The starting design was a helical minibinder of 74 residues, modelled with its first two helices lying against a PA2169 family four-helix-bundle protein from Ramlibacter. All structures and binding effects described here came from computation, not experiment.

Target sequence: MGSSALGGAVASAAPSMPHAQSQSQSQSQSQGMERGTGAAGMVGAAQSAGNTSGDRGDIVDALQDLAECCKDGEYGFRECAEQARRQDLKSLLLQRADDCRRGAEQLNQQIRQLGGSVQDSGSALGALHRGWVSVKTKLSTYDDKAVLEECERGEDNAMARYRKALQKPLPAGVRAVVESQFQAVQRNHDQIRMLRDSTQRS

Starting design: SPRKYSPEENRRVGESFDEYARELLEMITLPGVREIAEPFFATTAKFLPELDEDIAERIKAKIRALEEEIKRAQ

A model of the two together, with the target as the first chain:
């Protein structure tokens, strides 16, 4: 199912699923219910002398927001996979969850290079959405169309967050990573929408 | 300690819960609504203390209202 012809190249795809905004595009929140970045790792509070302090801090904030988005996507696609009924859909969604996990790792590598703290958790919004996915799909008798609707809701949020991050003046190397991930999110969103449209309610 | 969520996330959590509440009400007569929704309400309540007080109170009030509507629909 997960067609490699369309999005297979982007292992760093980071579609978030979990999202519950009525104004569900450009978002820029970074939150999680459990905030302990277990990997406190990197020291290196940035010394922003090379850029203005605001520039480096703004870049780290944007990357942290996107890494959180990726964690929301990882957990969200796993939740949707659990609820999905078709096995090929479950496999596709699990692959998307793994892509999100790797995307978060890629962004956290950039964050560490800039001296920022890694982002290892999802957001409260993502956790809320995952709970809602479970409710909606169970009440719909595990309708795969309902699963795909919630996948698309999360990817709409992810696209908005990536679009907002790309409006910032990102360094060229960082920008290349973020643009690559954004393109993957767009392809995944389009695939999910097509699957939703071709899926009958059960 | 401190609340972990930005003002923007607080707002989005509140708005999202409003959307879910509306969708749940559309399904309120389906079999098993109480059994299915209760864990969601319980999970939501666990992280309310980490939100701004006004948003947390709004969500608590909506949960209570939803519980009343579910009770009537049973």
């Amino acid at each position: 199912m997960g067609s490699s012809a369309l999005g297979g190249a982007v292992a760093s795809a980071a579609p978030s699923m979990p999202h519950a905004q009525s104004q569900s595009q450009s978002q820029s929140q970074s939150q999680g219910m459990e905030r302990g970045t277990g990997a406190a790792g990197m020291v290196g509070a940035a010394q922003s002398a090379g850029n203005t302090s605001g520039d480096r801090g703004d870049i780290v904030d944007a990357l942290q927001d996107l890494a959180e988005c990726c964690k929301d996507g990882e957990y969200g696609f796993r939740e949707c996979a659990e609820q999905a009924r078709r096995q090929d859909l479950k496999s596709l969604l699990l692959q998307r969850a793994d892509d999100c996990r790797r995307g978060a790792e890629q962004l956290n590598q950039q964050i560490r290079q800039l001296g920022g703290s890694v982002q290892d958790s999802g957001s409260a919004l993502g956790a809320l959405h995952r709970g809602w996915v479970s409710v909606k799909t169970k009440l719909s008798t595990y309708d795969d169309k309902a699963v795909l609707e919630e996948c698309e809701r999360g990817e709409d949020n992810a696209m908005a967050r990536y679009r907002k991050a790309l409006q910032k003046p990102l360094p060229a190397g960082v920008r290349a990573v973020v643009e690559s991930q954004f393109q993957a999110v767009q392809r995944n969103h389009d695939q999910i929408r097509m699957l939703r449209d071709s899926t009958q309610r059960s | 300690s401190p609340r972990k969520y930005s003002p923007e996330e607080n707002r989005r959590v509140g708005e999202s819960f409003d959307e879910y509440a509306r969708e749940l009400l559309e399904m309120i007569t389906l079999p098993g609504v109480r059994e299915i929704a209760e864990p969601f309400f319980a999970t939501t309540a666990k992280f309310l203390p980490e939100l701004d007080e006004d948003i947390a109170e709004r969500i608590k009030a909506k949960i209570r209202a939803l519980e009343e509507e579910i009770k009537r629909a049973q």

The binder covered a largely nonpolar helical stretch of the target, from Ala124 to Leu139. Binder Tyr20, Leu24 and Met27 in helix 1 and Phe40 in helix 2 gathered around target Trp132. Toward one end, binder Val13 and Phe47 met target Ala124, Leu125 and Leu128; toward the other, binder Leu30, Val33 and Ile36 met target Leu139. Alongside, binder Glu19 and Glu23 formed salt bridges with target Arg153, and Glu23 also reached target Lys136. Each variant was built on the incumbent, the best design up to that point, and compared with it.

The first variant, p.Glu19Leu with p.Phe47Asn, scored below the starting design. Leucine at position 19 gave up the salt bridge to target Arg153 and found no steady partner. At position 47, the ring that had rested on target Leu128 became a small polar amide that only grazed target Ala127. The binder shifted, and its Tyr5 gained a hydrogen bond to the backbone of target Ala124, apparently too little compensation.

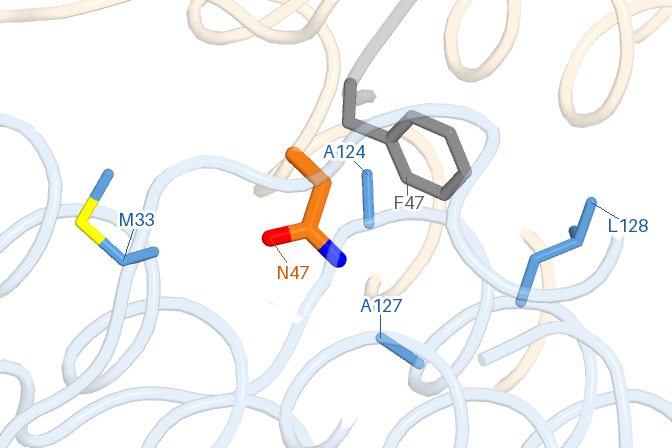
The p.Phe47Asn change, with the old side chain in gray, the new one in orange, and target residues including Ala127 and Leu128 in blue. The close-ups each come from a single predicted structure, whose polar contacts are dashed; some don't hold up in repeat predictions, and the text doesn't count them.

Pairing p.Glu9Gly with p.Glu19Leu was predicted to diminish binding. Glycine removed a helix 1 negative charge that had sat near target Glu68, but the bridge to target Arg153 was again lost. In the shifted pose, binder Tyr5 and Phe47 gained contacts with target Ala124. The missing bridge was a plausible cause, though glycine's tendency to loosen helices may have contributed.

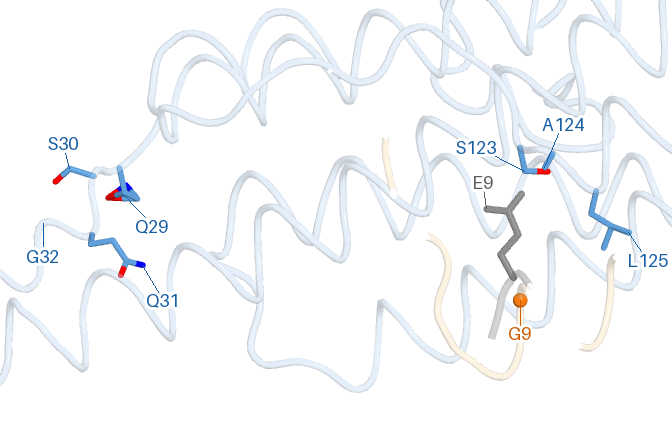
The p.Glu9Gly change, with target residues including Ser123, Ala124 and Leu125.

The variant carrying p.Val13Arg and p.Ile36Tyr scored far below the incumbent. Binder Val13 had lain against target Ala124 and Leu125, and binder Ile36 against target Val135, Lys138 and Leu139. No reliable placement emerged afterward. A long charged chain or a bulky ring may have fitted poorly where compact nonpolar groups had been, but their effects could not be separated.

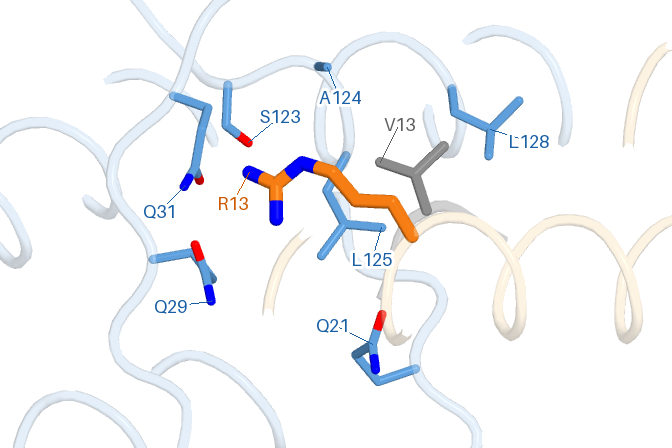
The p.Val13Arg change laid onto the earlier pose, with target residues including Ala124, Leu125 and Leu128.

Together, p.Lys4Ser and p.Glu9Ala were predicted to boost binding, and both were carried forward. Position 4, in the binder's opening loop, had no lasting target contact before or after. Alanine at position 9 had none either, but it removed the charge near target Glu68 and suits a helix, so relief of repulsion was a reasonable inference. The pose shifted and binder Tyr5 hydrogen-bonded to the backbone of target Ala124, although that bond had also appeared in lower-scoring variants.

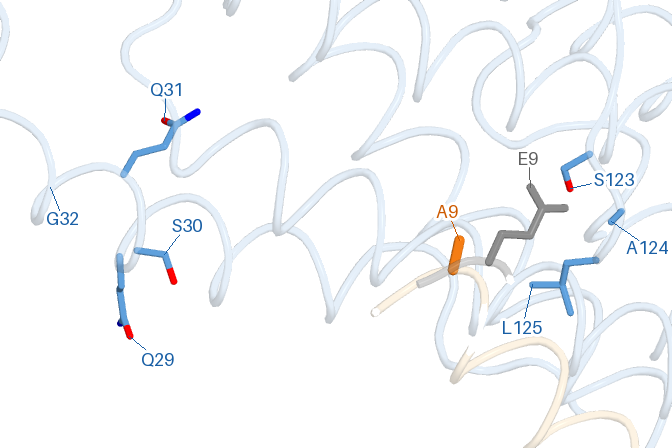
The p.Glu9Ala change, with target residues including Gln31, Ala124 and Leu125.

With p.Glu8Lys and p.Phe47Leu, the design scored far below the new incumbent. In that incumbent, Glu8 on helix 1 formed a salt bridge with target Lys164; lysine reversed the charge and lost the contact. Leucine at position 47 still met target Ala124 and Leu128, as phenylalanine had, but the binder took a different pose. The contacts pointed toward the charge reversal without clearing the leucine.

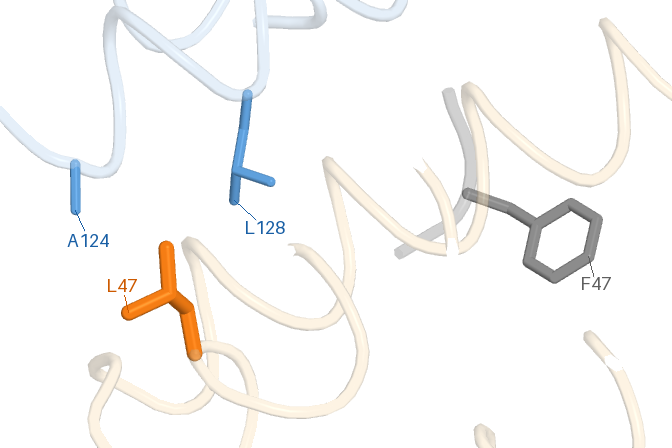
The p.Phe47Leu change beside target Ala124 and Leu128, with the old binder laid onto the new pose.

Combining p.Glu23Lys and p.Phe40Leu was predicted to diminish binding sharply. Binder Lys23 still touched target Trp132, but could not replace glutamate's bridges to the positively charged target Lys136 and Arg153. Binder Leu40 kept target Gly131 and Trp132 while losing Leu128 and Val135. As the pose shifted, binder Arg3, Pro39 and Thr43 gained contacts, but the salt bridges from binder Glu8 and Glu19 broke. Both charge pairing and packing seemed to suffer.

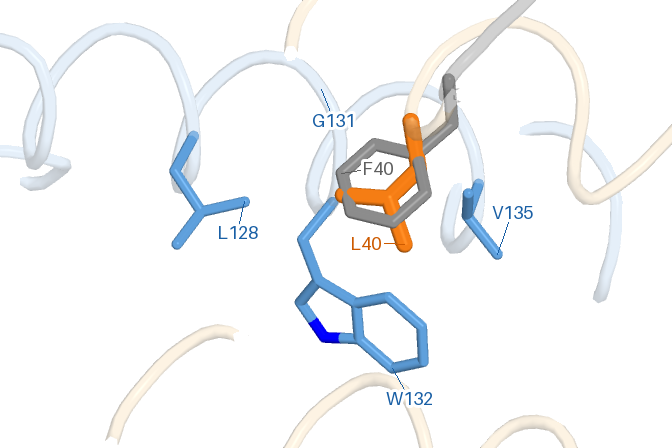
The p.Phe40Leu change among target Leu128, Gly131, Trp132 and Val135, with the old binder laid onto the new pose.

The single change p.Gly14Ala scored about level with the incumbent and was not kept. Neither residue at this helix 1 position made steady contact with the target, and alanine's greater preference for helices brought no evident benefit.

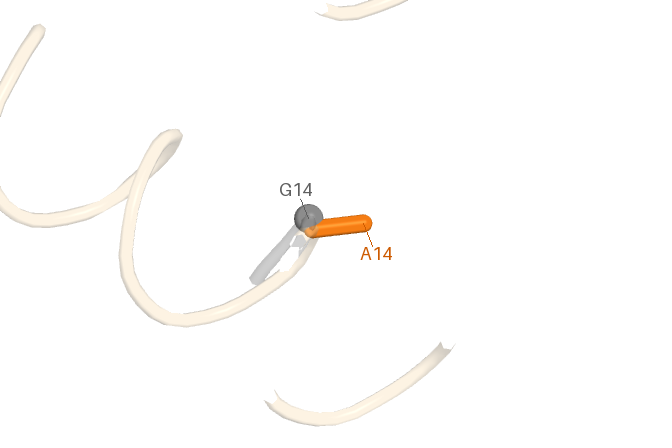
The p.Gly14Ala change, with no target residue close enough to be drawn.

A variant with p.Glu19Lys and p.Phe47Tyr scored far below the incumbent. Lysine at position 19 lost the bridge to target Arg153, whose charge it now shared. Binder Tyr47 lay on target Ala124 and Ala127 but left Leu128, and in the shifted pose binder Arg12 came off target Leu125. Every replacement of Glu19 had accompanied a decline, suggesting that its bridge mattered, though none was made alone.

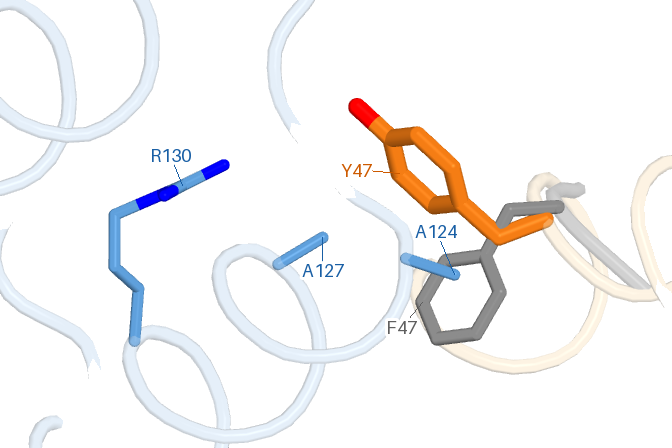
The p.Phe47Tyr change near target Ala124, Ala127 and Arg130, with the old binder laid onto the new pose.

The changes p.Met27Ile and p.Ala61Glu were predicted to diminish binding greatly. Binder Met27 had spanned target Trp132 and Leu139, whereas the shorter, branched isoleucine only brushed Leu139. The pose shifted, breaking the bridges from binder Glu19 to target Arg153 and from binder Glu23 to target Lys136. Position 61, in helix 3, had no steady target contact in either form. Losing methionine's reach was the likelier cause, though an effect of Glu61 on the binder's fold remained possible.

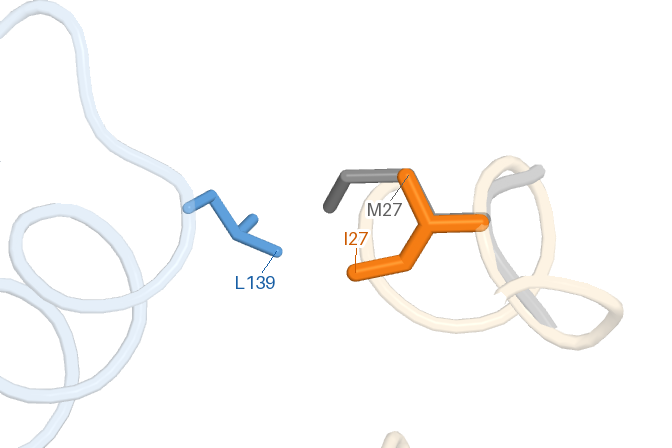
The p.Met27Ile change beside target Leu139, with the old binder laid onto the new pose.

On its own, p.Glu8Trp scored far below the incumbent. A large neutral ring replaced the acidic partner of target Lys164, and the binder could no longer be placed with confidence. This showed that position 8 was sensitive by itself, perhaps through the lost bridge, the added bulk or both.

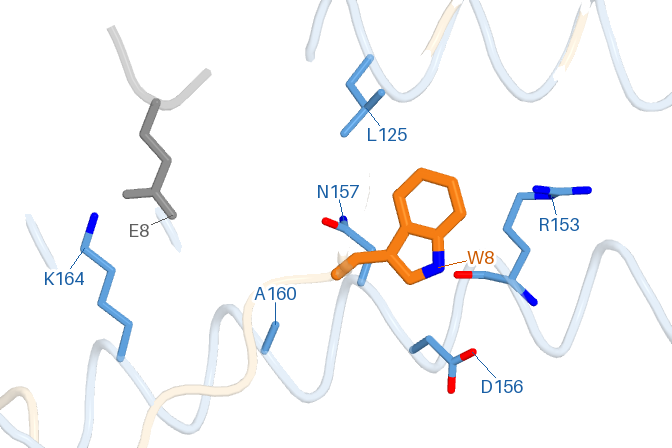
The p.Glu8Trp change laid onto the earlier pose, with target residues including Asn157, Ala160 and Lys164.

Made alone, p.Phe40Leu was predicted to diminish binding substantially. Leucine stayed against target Gly131, Trp132 and Val135 but no longer reached Leu128, and binder Tyr20 lost its contact with target Arg153. Glycine leaves a hollow on a helix surface, and the broad phenylalanine ring probably covered the one at target Gly131 more fully than leucine could.

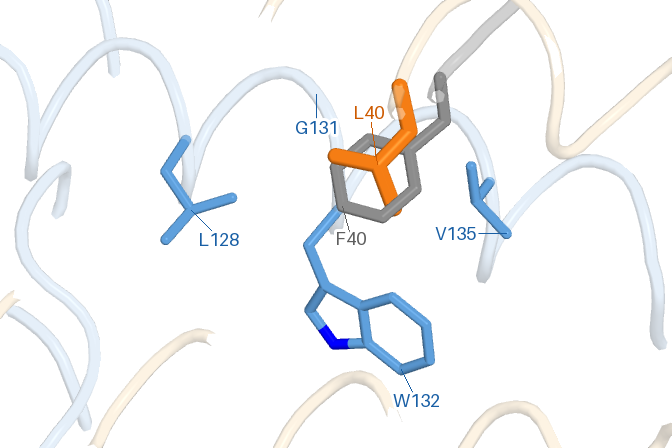
The p.Phe40Leu change among target Leu128, Gly131, Trp132 and Val135.

Made alone, p.Phe47Tyr scored above the incumbent and was carried forward. Tyrosine preserved the packing against target Ala124 and Leu128 and added Ala127, although binder Phe17 lost touch with that leucine. Wider coverage by the ring may have explained the gain, as no hydrogen bond from the hydroxyl to the target was seen. The result also implicated p.Glu19Lys in the earlier decline of the variant that carried both changes.

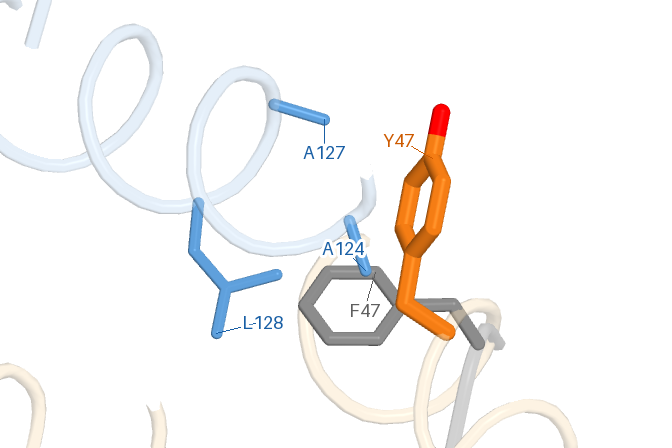
The p.Phe47Tyr change against target Ala124, Ala127 and Leu128.

The p.Phe40Ile variant scored far below this new incumbent. The phenylalanine had contacted target Leu128, Gly131, Trp132 and Val135; with isoleucine, no dependable pose was found. Taken with the leucine result, this suggested that the site called for the size and flat shape of a ring as well as hydrophobicity.

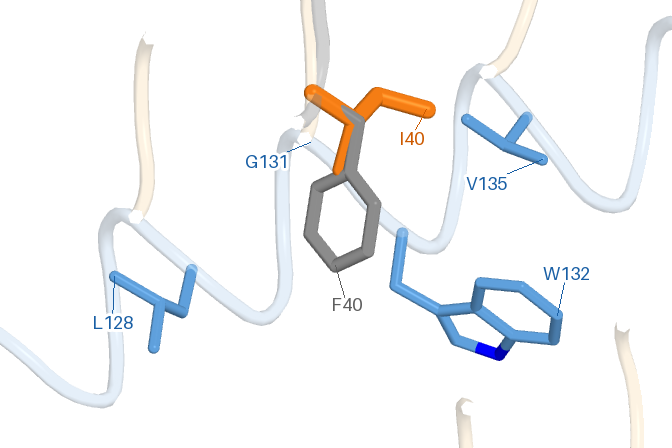
The p.Phe40Ile change laid onto the earlier pose, with target Leu128, Gly131, Trp132 and Val135.

Introducing p.Tyr20Arg was predicted to diminish binding severely. The tyrosine had nestled among target Leu128, His129, Trp132 and Arg153. Arginine would have removed the aromatic surface and brought positive charge near that target arginine. This was a plausible explanation, but the variant's placement was too uncertain to confirm it.

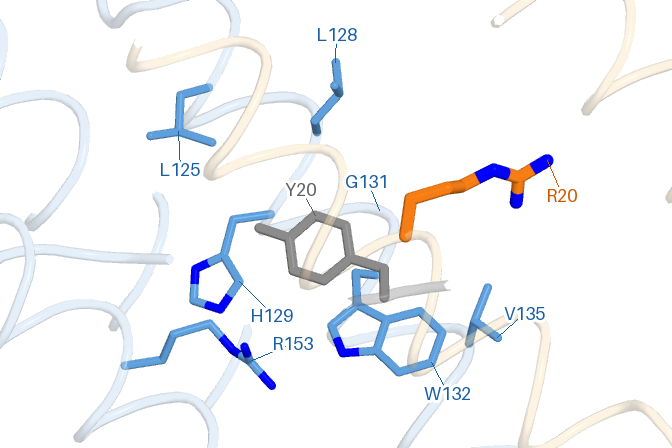
The p.Tyr20Arg change laid onto the earlier pose, with target residues including Leu128, His129, Trp132 and Arg153.

The combination of p.Pro31Leu and p.Ile36Trp scored far below the incumbent. Binder Pro31, in the loop between helices 1 and 2, had only skimmed target Leu139, while binder Ile36 had fitted against target Val135, Lys138 and Leu139. The variant had no trustworthy pose. Tryptophan may have been too bulky, as tyrosine may have been earlier, or the loop may have depended on proline's stiffness.

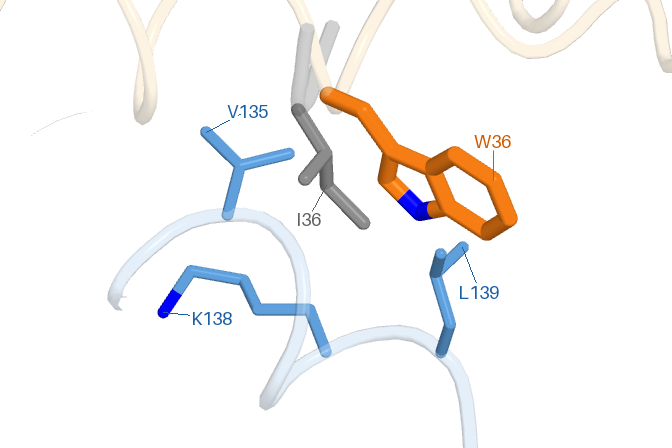
The p.Ile36Trp change with target Val135, Lys138 and Leu139.

Joining p.Tyr20Phe to p.Glu23Lys was predicted to diminish binding by a wide margin. The first change removed the hydroxyl from the ring beside target His129 and Trp132, and the second reversed the charge facing target Lys136 and Arg153. No convincing complex resulted. The reversal was chemically the more drastic change, but the cost of losing the hydroxyl remained unknown.

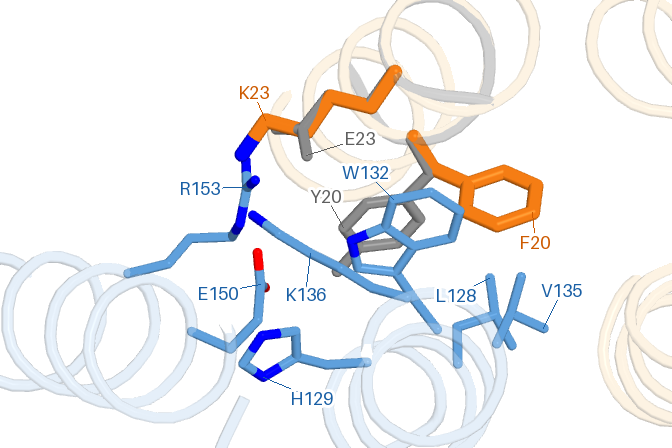
The p.Tyr20Phe and p.Glu23Lys changes laid onto the earlier pose, with target residues including His129, Trp132, Lys136 and Arg153.

A variant bearing p.Glu8Tyr and p.Glu23Tyr scored far below the incumbent. Neutral rings could not supply the salt bridges that binder Glu8 had made with target Lys164, or binder Glu23 with target Lys136 and Arg153. The binder's position was left unresolved. This fitted a need for acidic side chains along helix 1, without showing which loss cost more.

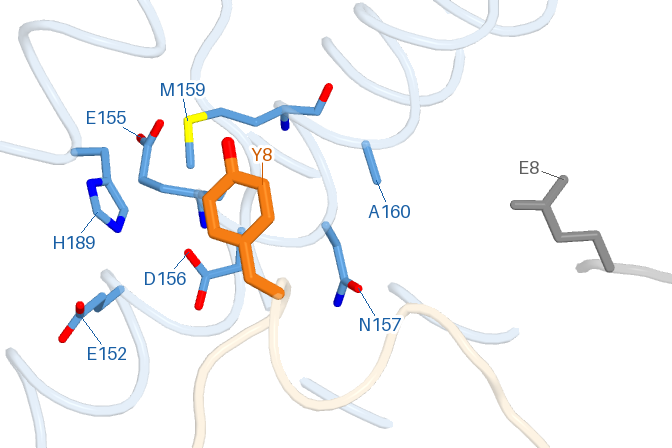
The p.Glu8Tyr change laid onto the earlier pose, with target residues including Asp156, Asn157 and Ala160.

The best design overall carried p.Lys4Ser, p.Glu9Ala and p.Phe47Tyr. It scored above the starting design, and its interface was predicted with confidence. The core around target Trp132 remained, while binder Arg3 paired with target Glu68 and hydrogen-bonded to the backbone of target Gly122, and binder Thr44 rested on target Leu128.

Final design: SPRSYSPEANRRVGESFDEYARELLEMITLPGVREIAEPFFATTAKYLPELDEDIAERIKAKIRALEEEIKRAQ

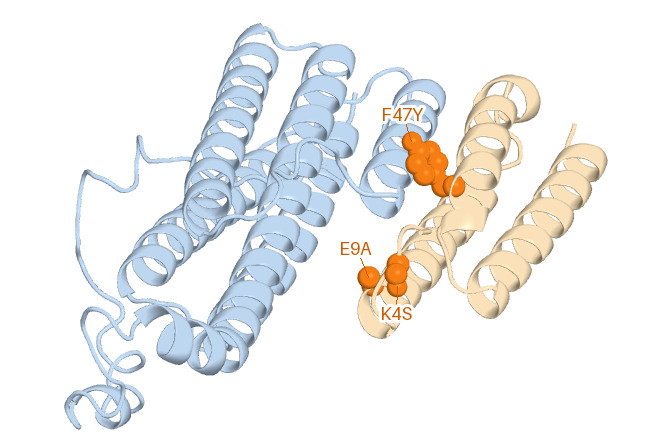
The whole final complex, with the target in pale blue, the binder in pale orange and the side chains that differ from the start as orange spheres.

The predictions favored a binder that closely covered the target's nonpolar stretch from Ala124 to Leu139. At its center, that meant aromatic rings at binder positions 20 and 40, and probably a long, flexible methionine at 27. Tyrosine was preferred to phenylalanine at 47. Compact nonpolar side chains at 13 and 36 seemed suitable, although the evidence there, as at 27, came only from paired changes.

Beside that core, the predictions favored glutamates at binder position 8, facing target Lys164, at 19, facing target Arg153, and at 23, facing target Lys136 and Arg153; only position 8 was changed in isolation. A small, neutral, helix-friendly residue appeared to suit position 9, where glutamate had sat near target Glu68. The changes to avoid, by these predictions, were neutralizing or reversing the bridging glutamates, putting arginine at 20, trading the ring at 40 for a branched aliphatic chain and, less certainly, adding bulk at 13 or 36.